User: The target is the WH1 domain of human Homer protein homolog 1: MGEQPIFSTRAHVFQIDPNTKKNWVPTSKHAVTVSYFYDSTRNVYRIISLDGSKAIINSTITPNMTFTKTSQKFGQWADSRANTVYGLGFSSEHHLSKFAEKFQEFKEAA

The starting antibody Fv, numbered sequentially along its heavy (HC) and light (LC) chains, is: VH: QITLKESGPTLVKPTQTLTLTCTVSGFSLTDYNVHWIRQPPGKALEWLGVIVSDDLKIYNAAFMSRLTITKDNSKNQVVLTMNNMDPVDTATYYCARTSRYSDRFAYWGQGTLVTVSS VL: DIQMTQSPSSLSASVGDRVTITCKASQDIEKYLAWYQQKPGKAPKLLIYDSNTLHTGVPDRFSGSGYGTDFTFTISSLQPEDIATYFCQQELSPIGTFGQGTKLEIK

Model: The structures and binding effects here are model predictions, so experiments might show something different.

User: What happens with LC Glu30Met and LC Asn52Ser?

Model: Predicted binding is about the same, so the starting design remains the template, the best design so far. LC Glu30 hydrogen-bonds to target Ser91 and rests against His95. Methionine gives up that bond but lies along target Thr9, Arg10 and His95, possibly an even trade. LC position 52 has no lasting contact with either side chain.

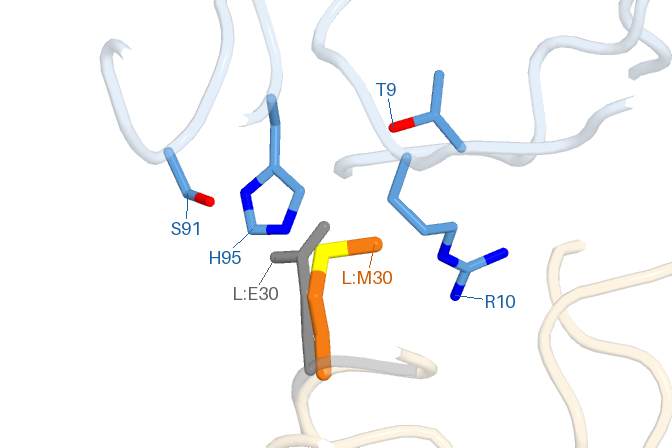
LC Glu30Met is shown with target Thr9, Arg10, Ser91 and His95, with the old side chain gray, the new one orange and the target blue. Each close-up shows one of several predicted models, with close polar atoms joined by dashes; the text counts only contacts that most of the models share.

User: And LC Glu91Met?

Model: This mutant is predicted to bind slightly more tightly and becomes the template. Glutamate only grazes target Arg10 and Thr33, whereas LC Met91 hydrogen-bonds to Arg10 through its backbone. HC Tyr101 and Ser102 lose their bonds to that arginine. Since the new bond uses the backbone, methionine may help indirectly, by changing how the loop sits.

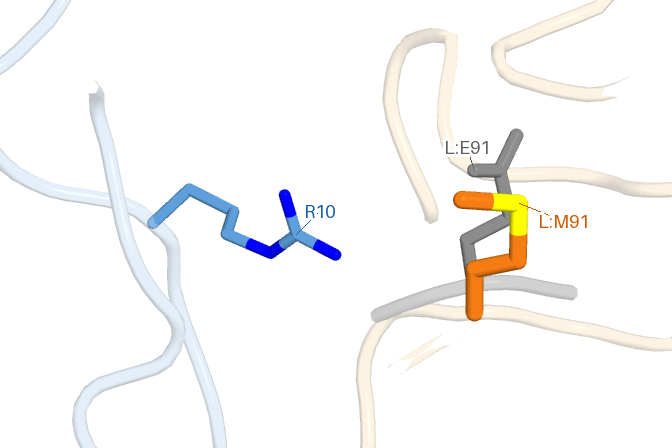
LC Glu91Met is shown with target Arg10.

User: What about HC Asp31Glu with HC Asn33Leu?

Model: The prediction hardly moves, and neither swap is kept. HC position 31 goes from brushing target Gly52 and Ser53 to bonding with Ser53 through its backbone. HC Leu33 leans on Ser53 but cannot make asparagine's hydrogen bond to the Gly52 backbone. HC Arg100 also loses its bond to target Gly52, so gains and losses may cancel.

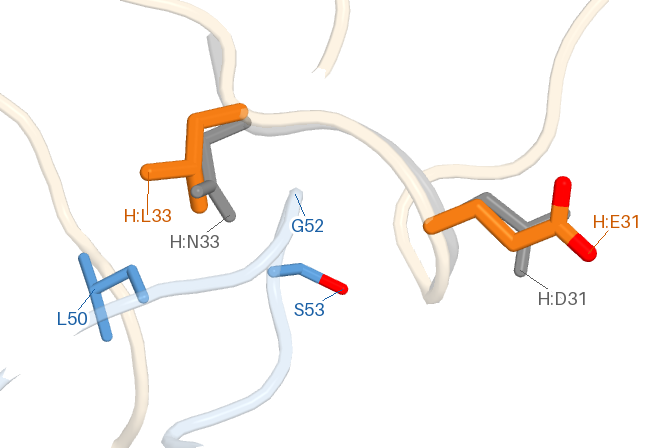
HC Asn33Leu and Asp31Glu appear with target Leu50, Gly52 and Ser53.

User: How does LC Pro94Val fare?

Model: It comes out behind in the prediction, so the template keeps proline. LC Pro94 nestles against target Pro5, while valine only skims Pro5 and Phe37. LC Leu92 also loses touch with target Arg10, suggesting that the rigid ring helps position this loop.

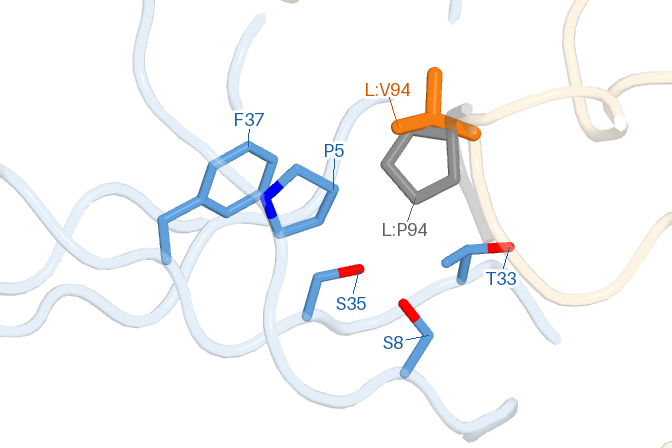
LC Pro94Val appears with target Pro5, Phe37 and nearby residues.

User: What do HC Ser102Thr, LC Glu30Ser and LC Met91Leu do together?

Model: The modelled interaction gets weaker, and the template stands. The short LC Ser30 loses glutamate's contacts with target Ser91 and His95, and LC Asp28 loses its bond to that histidine. HC Thr102 meets target Leu50 and Gly52, where serine has no stable contact, and LC Leu91 retains the backbone bond to target Arg10. Letting go of His95 is a plausible cost, but no swap is tested alone.

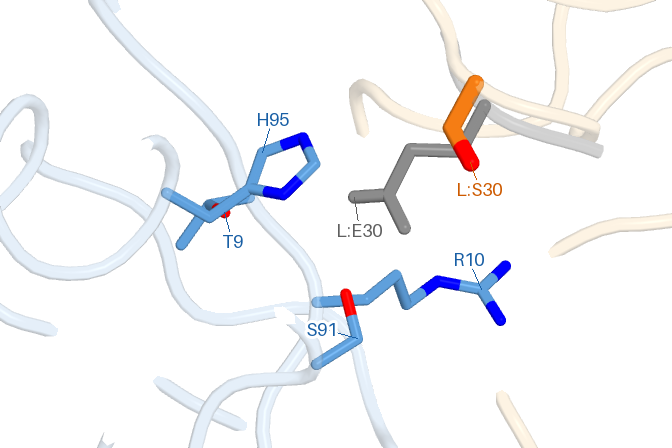
LC Glu30Ser is drawn with target Thr9, Arg10, Ser91 and His95.

User: What about HC Asn33Leu with LC Glu30Met?

Model: This mutant is predicted to bind more tightly, and both swaps enter the template. HC Leu33 replaces the hydrogen bond to target Gly52 with packing against Gly52 and Ser53. LC Met30 again exchanges the bond to target Ser91 for a place along Thr9, Arg10 and His95. A backbone bond to target Arg10 also passes from LC Met91 to HC Tyr101. Nonpolar packing may suit both patches, but each swap appears earlier in a neutral mutant, so the benefit seems to depend on context.

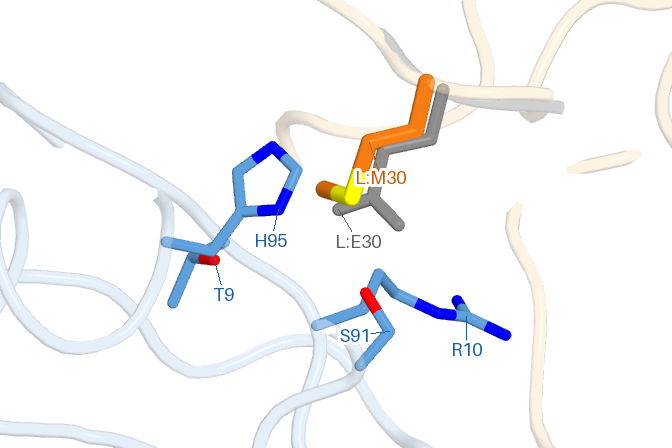
LC Glu30Met is drawn with target Thr9, Arg10, Ser91 and His95.

User: And LC Tyr32Glu with LC Pro94Thr?

Model: They come out level in the prediction and are left out. Like tyrosine, LC Glu32 lies against target Arg10, and its negative charge adds a salt bridge. LC Thr94 loses proline's contact with target Pro5, which may offset that gain.

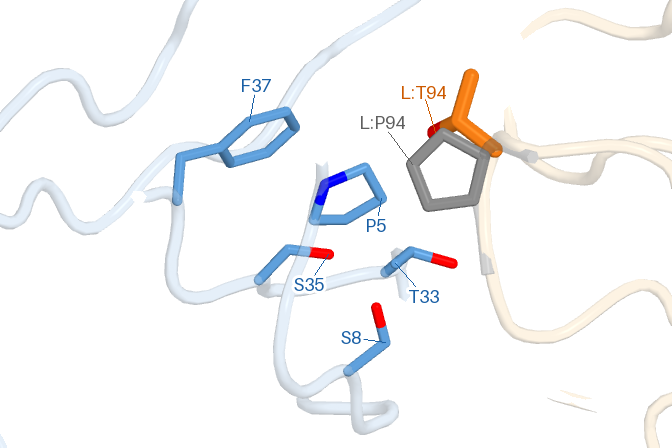
LC Pro94Thr is shown with target Pro5, Phe37 and nearby residues.

User: How about HC Thr98Arg, HC Ala106Asp and LC Pro94Val?

Model: The mutant scores slightly above the template and replaces it. Neither HC position holds a target contact before or after, and LC Val94 again loosens the contact with target Pro5. Elsewhere, HC Asp31 gains backbone bonds to target Ser53 as HC Val52 loses touch with it, and HC Arg100 trades its bond to target Gly52 for packing. Because valine alone fares worse earlier, the HC swaps may compensate by reshaping their loop, but direct contacts do not explain the gain.

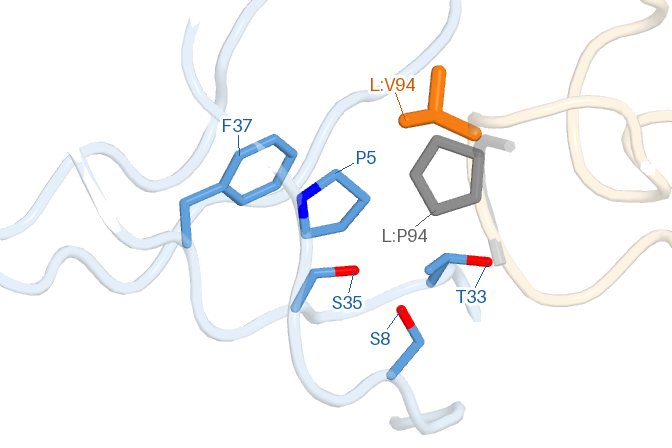
LC Pro94Val is shown with target Pro5, Phe37 and nearby residues.

User: What happens with HC Asp31Glu and LC Ile95Leu?

Model: This mutant is predicted to bind more weakly and is set aside. HC Glu31 keeps the backbone bonds to target Ser53, and LC Leu95 still touches target Pro5. HC Asp103 loses a hydrogen bond to target Thr33, while LC Tyr32 gains one to target Arg10. These contacts offer no clear explanation.

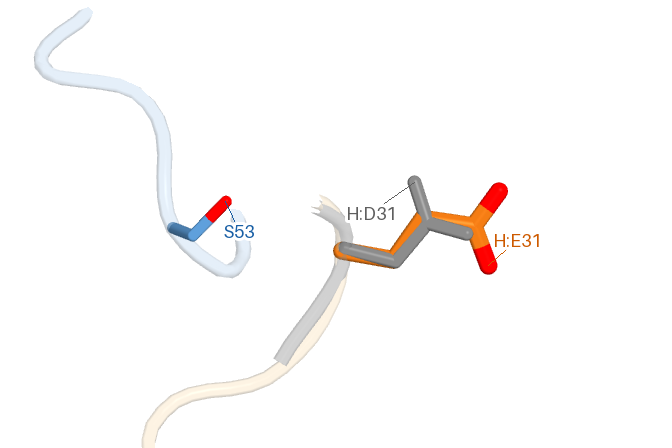
HC Asp31Glu appears with target Ser53.

User: And HC Tyr59Leu?

Model: Modelled binding is essentially unchanged, so tyrosine stays. Both residues bond to target Gln4 through their backbone, which may make the ring dispensable. HC Ile58 gains contact with target Pro5, while HC Arg100 loses its salt bridge to target Asp51.

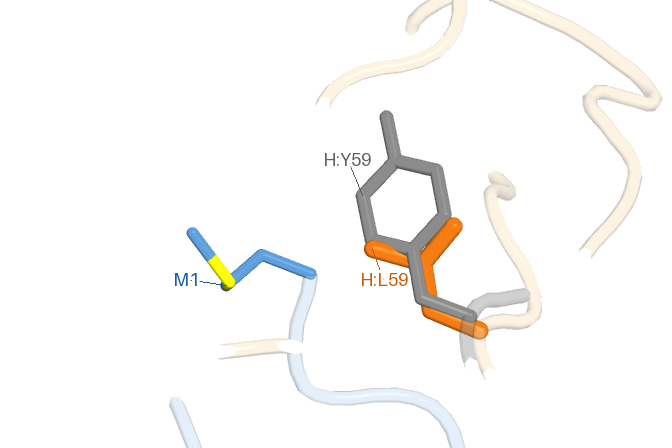
HC Tyr59Leu appears with target Met1.

User: What about HC Asp31Glu with HC Asp103Asn?

Model: The mutant scores about even with the template, which is retained. HC Glu31 preserves the bonds to target Ser53. The uncharged HC Asn103 keeps aspartate's hydrogen bond to target Thr33 but loses its salt bridge to Arg10, suggesting that this bridge is not essential.

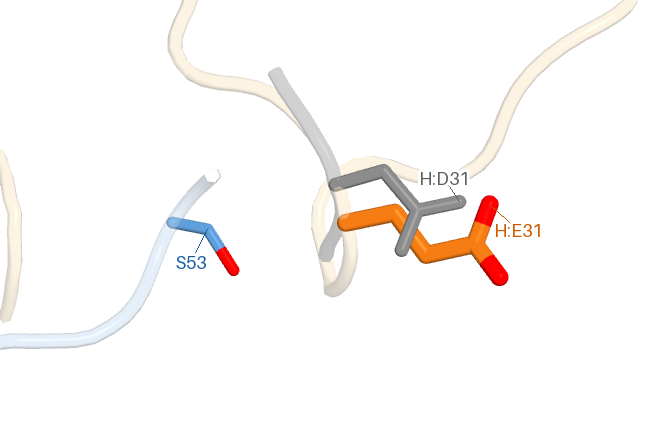
HC Asp31Glu is drawn with target Ser53.

User: What does HC Asp31Glu do alone?

Model: It makes little predicted difference, and aspartate stays. The bonds to target Ser53 persist, probably because they come from the binder's backbone. This points to LC Ile95Leu, alone or in combination, as the likely cause of the earlier setback, perhaps through its different branching.

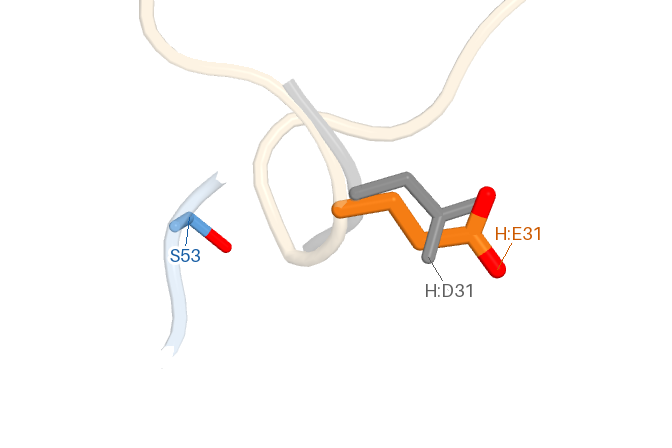
HC Asp31Glu is shown beside target Ser53.

User: How does LC Tyr32Trp fare?

Model: The modelled interaction holds steady, so the template does too. Either aromatic ring rests against target Arg10. HC Ser102 and LC Met91 gain backbone bonds to that arginine while LC Met30 loses contact with it, for no evident net benefit.

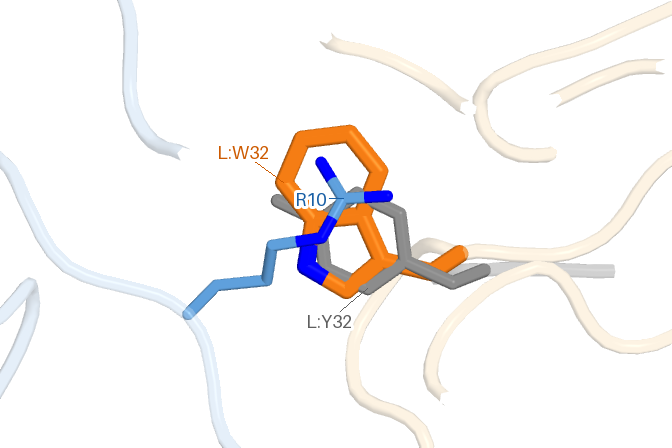
LC Tyr32Trp is shown beside target Arg10.

User: And HC Thr30Ile with HC Asp31His?

Model: Predicted binding is similar, and neither swap is adopted. Both positions still bond to target Ser53 through their backbone, though histidine keeps only part of aspartate's bonding. That may explain why such different side chains are tolerated.

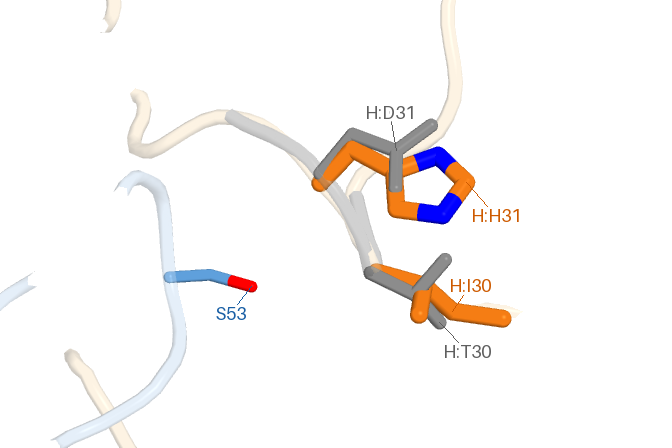
HC Asp31His and Thr30Ile are drawn with target Ser53.

User: Which design is best overall?

Model: It carries HC Asn33Leu, Thr98Arg and Ala106Asp with LC Glu30Met, Glu91Met and Pro94Val, and comes out far ahead of the start in the prediction: VH: QITLKESGPTLVKPTQTLTLTCTVSGFSLTDYLVHWIRQPPGKALEWLGVIVSDDLKIYNAAFMSRLTITKDNSKNQVVLTMNNMDPVDTATYYCARRSRYSDRFDYWGQGTLVTVSS VL: DIQMTQSPSSLSASVGDRVTITCKASQDIMKYLAWYQQKPGKAPKLLIYDSNTLHTGVPDRFSGSGYGTDFTFTISSLQPEDIATYFCQQMLSVIGTFGQGTKLEIK

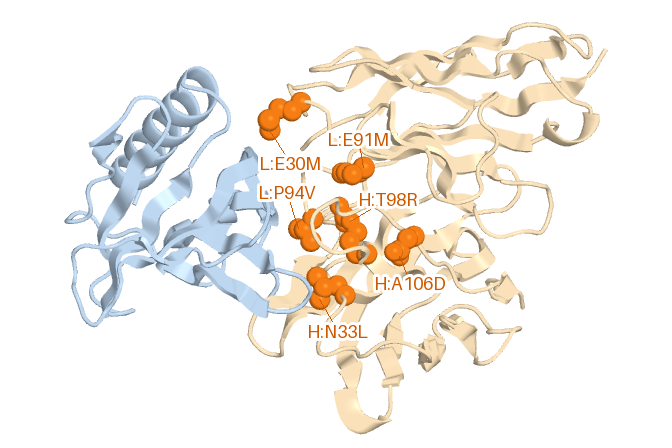
The final complex shows the target in pale blue and the binder in pale orange, with side chains that differ from the start as orange spheres.

User: What does this target want from a binder?

Model: The predictions favor nonpolar side chains at two patches together: LC Met30 along target Thr9, Arg10 and His95, and HC Leu33 against target Ser53. They also slightly prefer methionine to glutamate at LC position 91.

In the confidently modelled final interface, target Arg10 also meets LC Tyr32, HC Asp103 and the HC Tyr101 backbone, while target Asp51 pairs with HC Arg100. Hydrophobic HC Val52, Leu56 and Ile58 cover target Leu50, Ile48 and Phe37, and LC Leu92 covers target Ser8 and Thr9, though no swap tests these four. HC positions 30, 31 and 59 bond through their backbone and tolerate other side chains.

The predictions argue against LC Pro94Val alone and, less certainly, LC Ile95Leu, both beside target Pro5. They also disfavor serine at LC position 30, at least alongside HC Ser102Thr and LC Met91Leu, so a side chain long enough to reach target His95 looks the safer choice.